Editing a nanobody against a Methanobrevibacter single-stranded DNA-binding protein

The starting design is a nanobody modelled against a stretch of strands and loops on the single-stranded DNA-binding protein of Methanobrevibacter sp. Every structure and outcome here is a computer prediction, with no laboratory measurement behind it.

Target: MANINQVVLEGNLVKAAELSRWNDGTPYCRFTLANNESYKDKDGNWIDIPSFIDCVCKGAYAESMHKHLLKGRHITITGRIKQSRWTDEAGNKRSAIVIKVNEISLSPGSFQKEGQGLQQNQNQTPAQNQYQNNEPEYDAEADYVDSDIPF

Starting nanobody: QVQLVESGGGLVQAGGSLRLACIASGRTSDILAMAWFRQAPGKEREFVAAILDYNGNTYYGESVKGRFTISRDNAKNTVYLQMNRLKPEDTAVYFCAALTGGSGRLVSSSGYDFWGQGTQVTVSS

Backbone model:
């Protein structure tokens, strides 16, 4: 009997997503999101402190979305927490937590700006509503048991 | 593999300034953030400052805000910590650290994968 496992997470990509393939040719896309928590400092000002969350997206959806998952892009994802476990070469047991992404919503025309004045740059591409997140990929083919997660 | 080497520490009078440098080598393209931490004798390691790779944003611990400035020279894979108006309380070993993996907070030392050997800063009254 499957239990509930749902995550909704918002953040900015810290690097362009990496597209790779499993041995059977299945594409997958790895990326890391910076997710901010806000704190009030001693002077009463709000500051945002990021946490970094590793994500993986699989299948044809990952391949089609990869070209949009650029450094600094702001996105919202849905998915589930997945634990990966392995024994390293020294015999130590290791584990990692990643988000197995189901759906990606691209923020329209918004990026968390890099720390320099790139906005004066004229090379703006119209950042349009690329996805309405209203096209559910059929989840019946999600790989439930996966012992070869690359993390 | 990332290797970090700090320099620039030393002895300075209260009110003075020092500039620390941290040179990164190896797989520097994997670095998500560079930070400085410090540890005084008998105390826990304290977050000092950090700079993010992807947007260049900087972050400072409360005790150094307004006095210290972190900056990066990407051409030299070097991160600097300019320390102004130094106080005896700033006396510590300063460590450069690099964050390359996920699942961590920027201001927590446990999130950092690679560390330098540290450089001593001593501020005399």
């Amino acid at each position: 009997m499957a239990n509930i496992n749902q995550v909704v997470l918002e953040g900015n990509l810290v690097k362009a997503a990496e597209l790779s393939r499993w041995n059977d040719g299945t594409p997958y896309c790895r990326f890391t999101l910076a997710n901010n928590e806000s704190y009030k400092d001693k002077d009463g000002n709000w500051i945002d402190i990021p946490s970094f969350i590793d994500c993986v997206c699989k299948g044809a959806y990952a391949e089609s979305m990869h070209k949009h998952l650029l450094k600094g892009r702001h996105i919202t994802i849905t998915g589930r927490i997945k634990q990966s476990r392995w024994t390293d070469e020294a015999g130590n047991k290791r584990s990692a937590i990643v988000i197995k992404v189901n759906e990606i919503s691209l923020s329209p025309g918004s990026f968390q700006k890099e720390g320099q004045g790139l906005q004066q740059n004229q090379n703006q591409t119209p950042a349009q509503n690329q996805y309405q997140n209203n096209e559910p990929e059929y989840d019946a083919e999600a790989d439930y048991v996966d012992s070869d997660i690359p993390f | 593999q990332v290797q970090l080497v700090e320099s620039g520490g030393g002895l300075v009078q209260a009110g003075g300034s020092l500039r620390l440098a941290c040179i990164a080598s190896g797989r520097t393209s994997d670095i998500l953030a560079m930070a400085w931490f410090r540890q005084a004798p008998g105390k826990e390691r304290e977050f000092v400052a950090a700079i993010l790779d992807y947007n260049g944003n900087t972050y400072y611990g409360e005790s150094v805000k307004g006095r210290f400035t972190i900056s990066r020279d990407n051409a030299k894979n070097t991160v600097y910590l300019q320390m102004n108006r130094l106080k005896p309380e700033d006396t510590a070993v300063y460590f450069c650290a690099a964050l390359t993996g996920g699942s961590g907070r920027l201001v927590s030392s446990s999130g950092y994968d690679f560390w330098g050997q540290g450089t001593q800063v001593t501020v005399s009254s």

Numbering is sequential along each chain, not by an antibody scheme. The binder's CDR3 loop lies along a target strand, pairing backbones with the target's Pro50 and Phe52. CDR1 rests on target Val14 and Lys15, while CDR2 reaches target Lys71 and Ile49. Each mutant is made from the best design so far, called the reference, and edited residues are always the binder's.

Problem: Leu52 to Asn in CDR2 comes with Leu106 to Val in CDR3. Leu52 grazes the target's Pro50 and Phe52, while Leu106 packs on both and pairs with the Pro50 backbone. Is this a gain or a loss for binding?

Solution: Seemingly a large loss, with no reliable pose predicted. Adding polarity and shortening a leucine could each spoil this hydrophobic patch, but their effects cannot be separated.

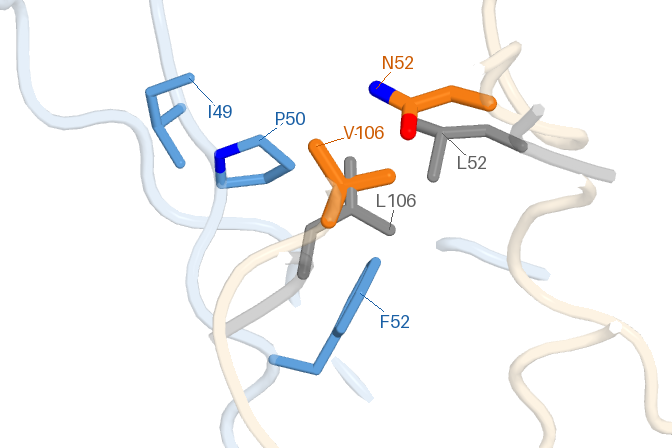
Leu52 to Asn and Leu106 to Val near target Ile49, Pro50 and Phe52, with old side chains gray, new ones orange and target residues blue. The close-ups each come from a single predicted structure, whose polar contacts are dashed; the text counts only contacts that most of the models share.

Problem: Tyr54 in CDR2 packs on the target's Asn12, Val14, Ala34, Lys71 and Gly72. Would Tyr54 to Phe be preferred over the reference?

Solution: No, neither is predicted to bind better, and the reference stays. Phenylalanine keeps these contacts except Gly72, suggesting that the ring matters more than the hydroxyl.

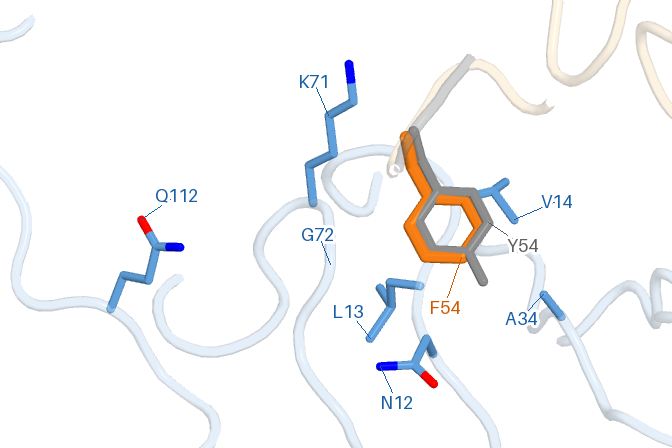
Tyr54 to Phe among target Asn12, Val14, Ala34, Lys71 and Gly72.

Problem: Gly102 in CDR3 only brushes the target's Phe52 and Asp54. What does Gly102 to Ile do to affinity?

Solution: It raises predicted affinity, and this mutant becomes the reference. Isoleucine packs on both residues, and the pose shifts so that binder Leu32 also reaches target Phe52. Other contacts are traded, but better cover for that aromatic ring may explain the gain.

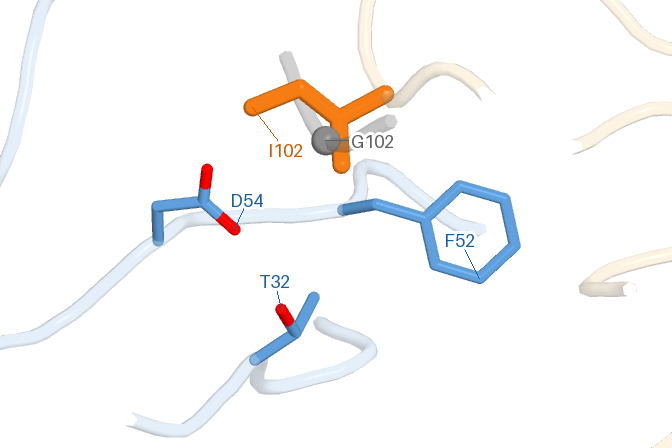
Gly102 to Ile beside target Thr32, Phe52 and Asp54.

Problem: Leu99 in CDR3 now makes only glancing contact with the target's Phe52. What is the verdict on Leu99 to Ile?

Solution: Unfavorable, with much weaker predicted binding. Ile99 packs on target Phe52, but binder Ile102 loses it. The two isoleucines may compete for the ring.

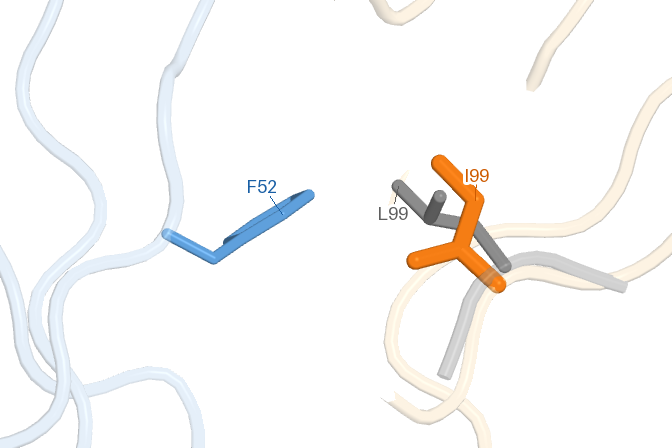
Leu99 to Ile beside target Phe52, with the old binder laid onto the new pose.

Problem: Leu106 packs on the target's Pro50. Evaluate the effect of Leu106 to Ser.

Solution: Predicted affinity decreases sharply, and no dependable pose emerges. Small, polar serine probably cannot replace leucine's hydrophobic contact with the proline ring.

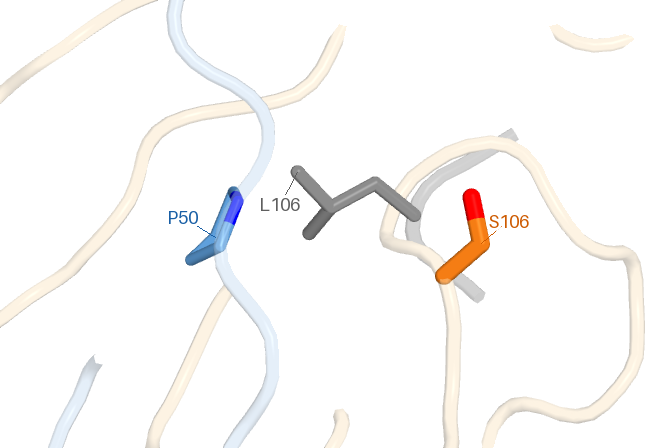
Leu106 to Ser near target Pro50, with the mutant laid onto the earlier pose.

Problem: Ser108 in CDR3 has no lasting contact with the target. Is Ser108 to Ile a gain or a loss?

Solution: Seemingly a large loss, as the prediction finds no convincing pose. The contacts do not explain why.

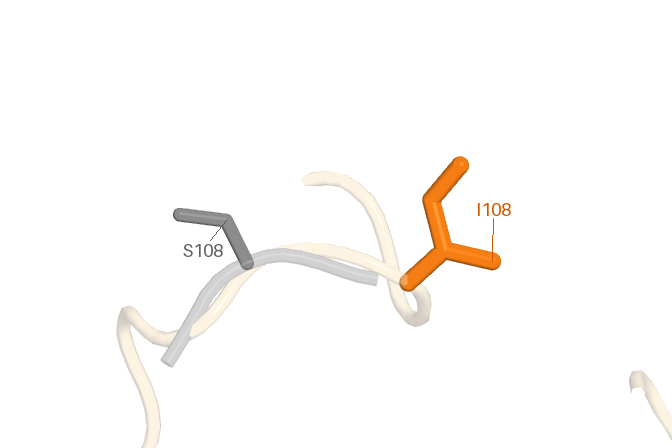
Ser108 to Ile, with the mutant laid onto the earlier pose and no target residue close enough to draw.

Problem: Leu32 in CDR1 packs on the target's Val14 and Phe52, and Ile102 on its Phe52 and Asp54. Would Leu32 to Ile with Ile102 to Gly be preferred over the reference?

Solution: Yes, it is predicted to bind better and becomes the reference. Ile32 keeps both contacts, Gly102 returns to a light touch, and binder Leu52 settles onto target Phe52. With glycine restored, Ile32 is the only difference from the start, so it earns the gain over that design. Its branching may fit better between the two hydrophobic residues.

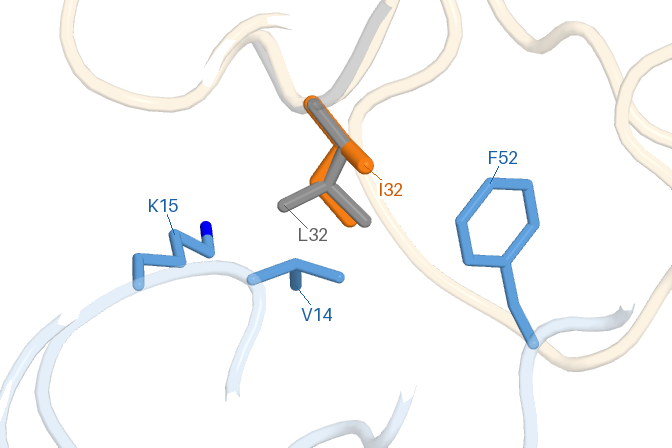
Leu32 to Ile near target Val14, Lys15 and Phe52, with the old binder laid onto the new pose.

Problem: Tyr59 in CDR2 packs on the target's Pro50, and Arg105 in CDR3 skims its Tyr39 and Ile49 through Phe52. What do Tyr59 to Met and Arg105 to Lys together do to affinity?

Solution: They lower predicted affinity greatly. Met59 packs on target Ile49 instead, and Lys105 forms a salt bridge with target Glu37. That bridge apparently cannot offset what is lost, though neither edit can be blamed alone.

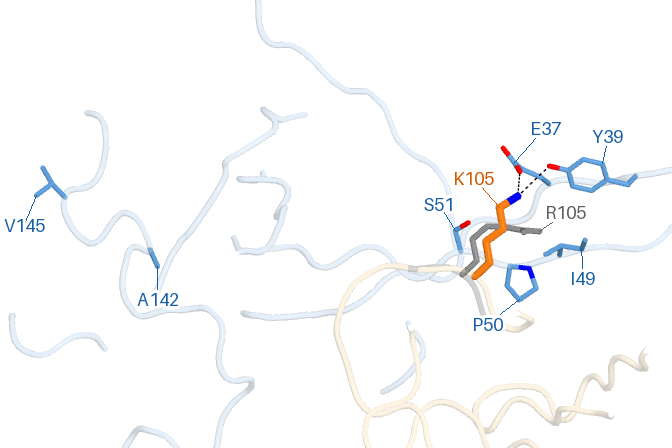
Arg105 to Lys near target Glu37, Tyr39, Ile49 and Pro50.

Problem: In CDR3, Thr100 grazes the target's Lys15, and Ser103 hydrogen-bonds to its Asp54 backbone. What is the verdict on Thr100 to Trp with Ser103 to Asn?

Solution: Indifferent, with no real change predicted, so the reference stands. Trp100 finds no steady partner, and Asn103 pairs backbones with target Phe52. One hydrogen bond may simply replace another.

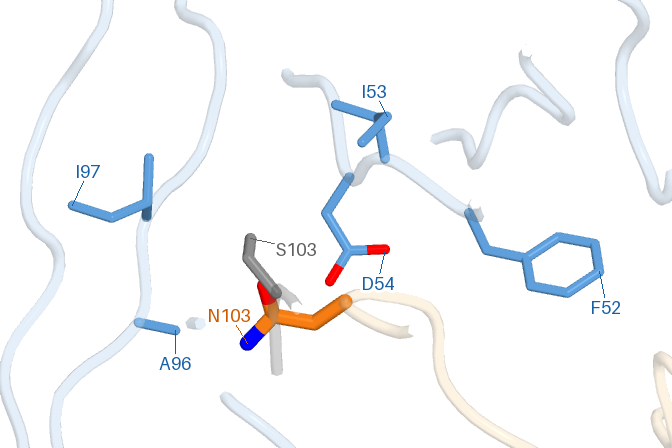
Ser103 to Asn near target Phe52, Ile53 and Asp54.

Problem: Binder Leu52 packs on the target's Phe52. Evaluate the effect of Leu52 to Val.

Solution: Predicted affinity increases, making this the new reference. Valine still packs on the ring, and its smaller hydrophobic side chain may allow a closer fit. Binder Glu62 also leaves the like charge of target Asp43, though that happened in the previous mutant without benefit.

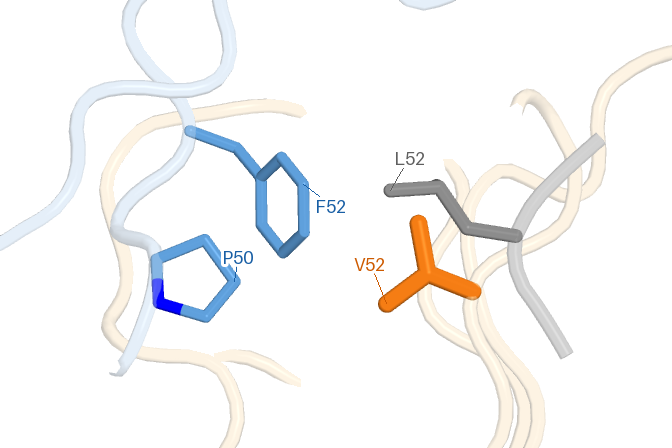
Leu52 to Val beside target Pro50 and Phe52.

Problem: Arg105 now packs on and hydrogen-bonds to the target's Tyr39. Is Arg105 to Gln a gain or a loss?

Solution: Seemingly neither; the prediction is a wash and the reference stays. Glutamine keeps the hydrogen bond and packs on target Ile49, so the positive charge appears dispensable.

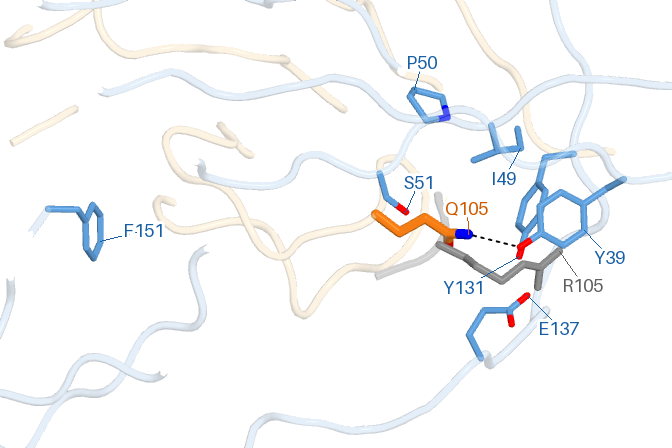
Arg105 to Gln near target Tyr39, Ile49 and Pro50.

Problem: Arg105 holds the target's Tyr39, while Leu106 pairs with its Pro50 backbone and packs on Pro50 and Phe52. Would Arg105 to Gln with Leu106 to Ser be preferred?

Solution: No, the reference is predicted to bind far better. Gln105 pairs backbones with target Phe52, while Ser106 loses its backbone bond and only skims the strand. Since glutamine alone is neutral, losing the leucine is the likely cause.

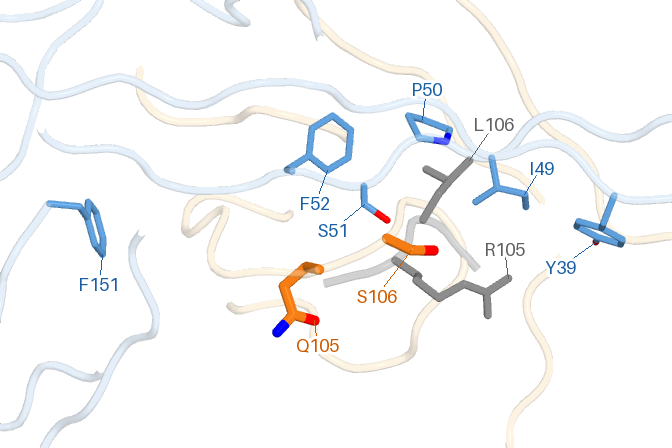
Arg105 to Gln and Leu106 to Ser near target Tyr39, Pro50 and Phe52.

Problem: In this reference, Leu99 packs on the target's Phe52. What does Leu99 to Ile do to affinity here?

Solution: Nothing meaningful; predicted affinity holds steady and Leu99 stays. Isoleucine keeps the packing. Its earlier cost may have depended on Ile102, although binder positions 32 and 52 have also changed since.

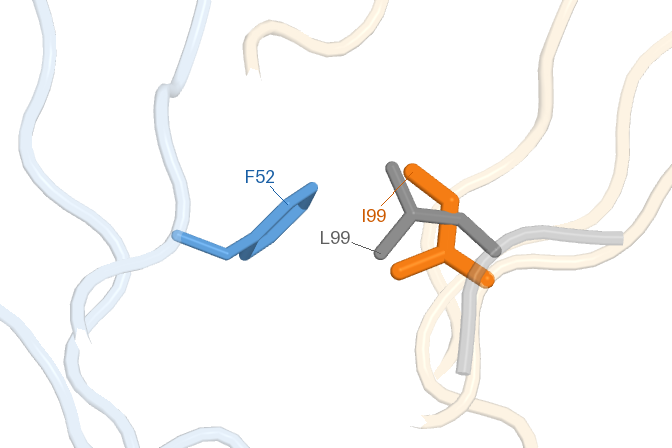
Leu99 to Ile beside target Phe52.

Problem: Leu99 rests against the ring of the target's Phe52. What is the verdict on Leu99 to Ser?

Solution: Unfavorable, with weaker predicted binding. Serine hardly reaches the ring, and binder Asp30 moves near the like charge of target Glu18. Binder Ala33 picks up the ring, but probably cannot replace a larger hydrophobic side chain.

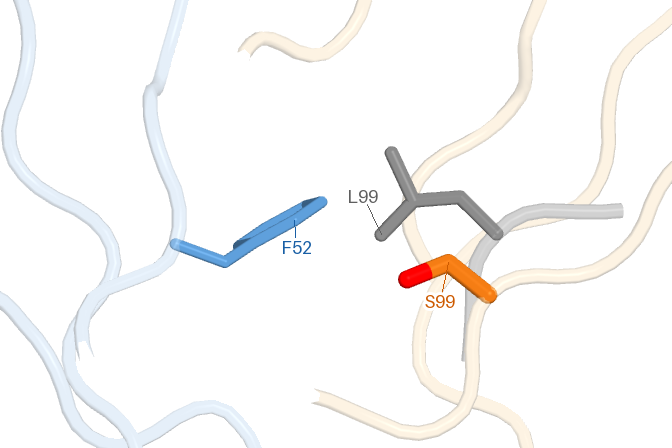
Leu99 to Ser beside target Phe52.

Problem: Arg105 bonds to the target's Tyr39, while Ser110 in CDR3 has no steady partner. Evaluate Arg105 to Gln with Ser110 to Asp.

Solution: No discernible effect on affinity is predicted, and the reference remains. Gln105 trades target Tyr39 for packing on Ile49, so that hydrogen bond seems optional. Asp110 stays clear of the target, which may be why its charge is tolerated.

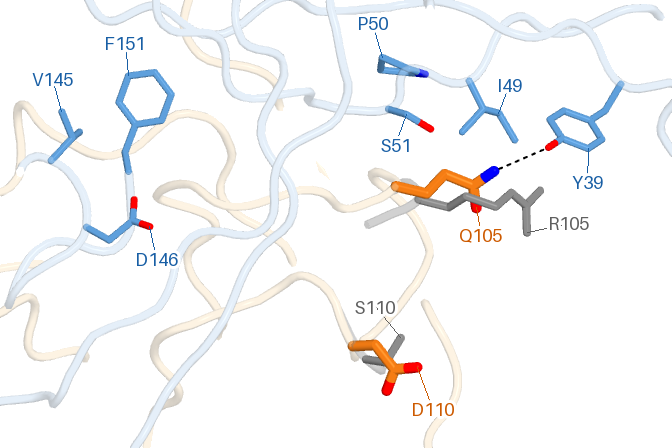
Arg105 to Gln and Ser110 to Asp, with target Tyr39, Ile49 and Pro50.

Problem: Gly104 in CDR3 pairs backbones with the target's Phe52. Is Gly104 to Val a gain or a loss?

Solution: Seemingly a loss, by the prediction. The backbone bond survives, so the contacts offer no explanation. Valine may restrict a loop shape that glycine adopts easily.

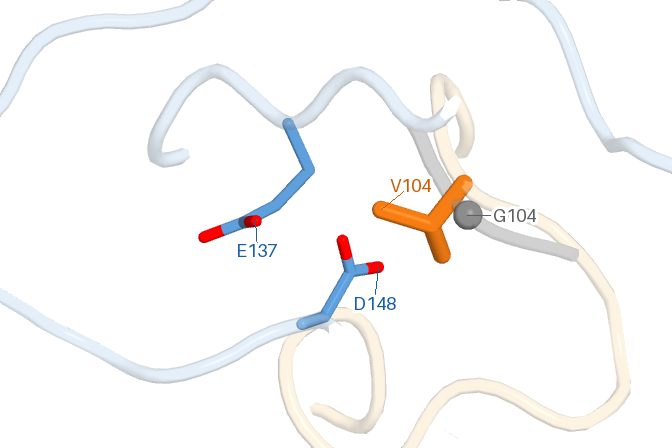
Gly104 to Val near target Glu137 and Asp148.

Problem: Tyr112 in CDR3 makes no persistent target contact. Would Tyr112 to Lys be preferred over the reference?

Solution: No, the reference is predicted to bind far better, and the mutant has no trustworthy pose. Target contacts do not account for this, but the aromatic ring may support the loop from within.

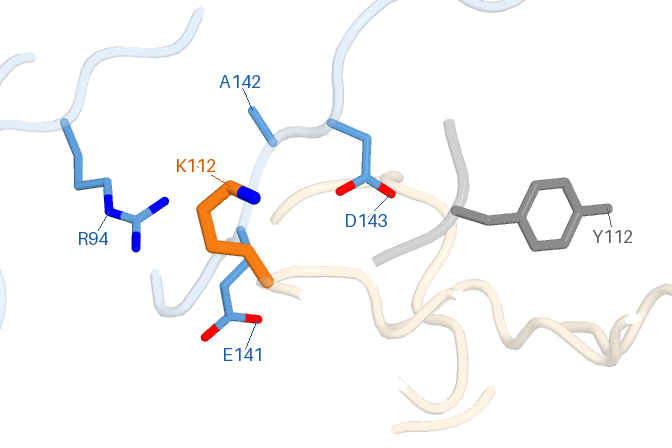
Tyr112 to Lys near target Arg94, Glu141 and Asp143, with the mutant laid onto the earlier pose.

Problem: Arg105 contacts the target's Tyr39, and Ser108 has no steady partner. What do Arg105 to Gln and Ser108 to Ile do to affinity?

Solution: Nothing meaningful is predicted, so the reference holds. Gln105 brushes target Pro50 and Ser51, and Ile108 finds no lasting contact. The earlier cost of Ile108 therefore seems to depend on the surrounding sequence.

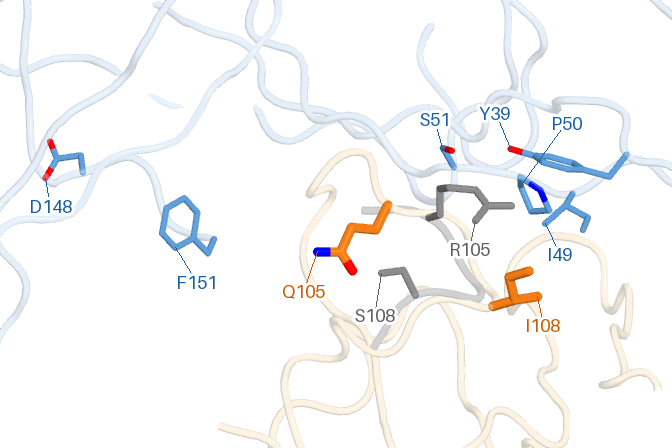
Arg105 to Gln and Ser108 to Ile, with target Tyr39, Pro50 and Ser51.

The best design carries Leu32 to Ile and Leu52 to Val. It has a confidently modelled interface and is predicted to bind far better than the start.

Final nanobody: QVQLVESGGGLVQAGGSLRLACIASGRTSDIIAMAWFRQAPGKEREFVAAIVDYNGNTYYGESVKGRFTISRDNAKNTVYLQMNRLKPEDTAVYFCAALTGGSGRLVSSSGYDFWGQGTQVTVSS

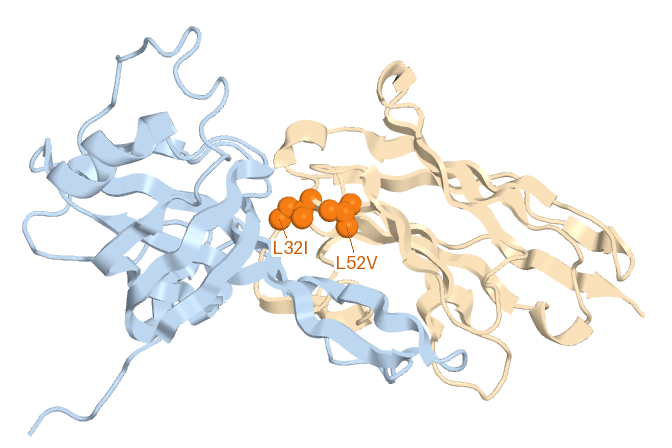
The final complex, with the target pale blue, the binder pale orange and side chains that differ from the start as orange spheres.

The predictions favor a well-fitted hydrophobic cluster around the target's Pro50 and Phe52: binder Ile32, Val52, Leu106, and leucine or isoleucine at 99. They also favor Gly104, which joins Leu106 in pairing with the target's strand. Tyrosine or phenylalanine suits binder position 54, by target Val14, and arginine or glutamine suits 105. Salt bridges from binder Asp30, Asp53 and Lys65 to target Lys15, Lys71 and Asp41 are present in the final model, though never tested by an edit.

The predictions argue against serine at binder positions 99 or 106, valine at 104, lysine at 112, and the pairs Asn52 with Val106 and Met59 with Lys105. Isoleucine at 99 alongside Ile102 also fares badly, and isoleucine at 108 is neutral at best.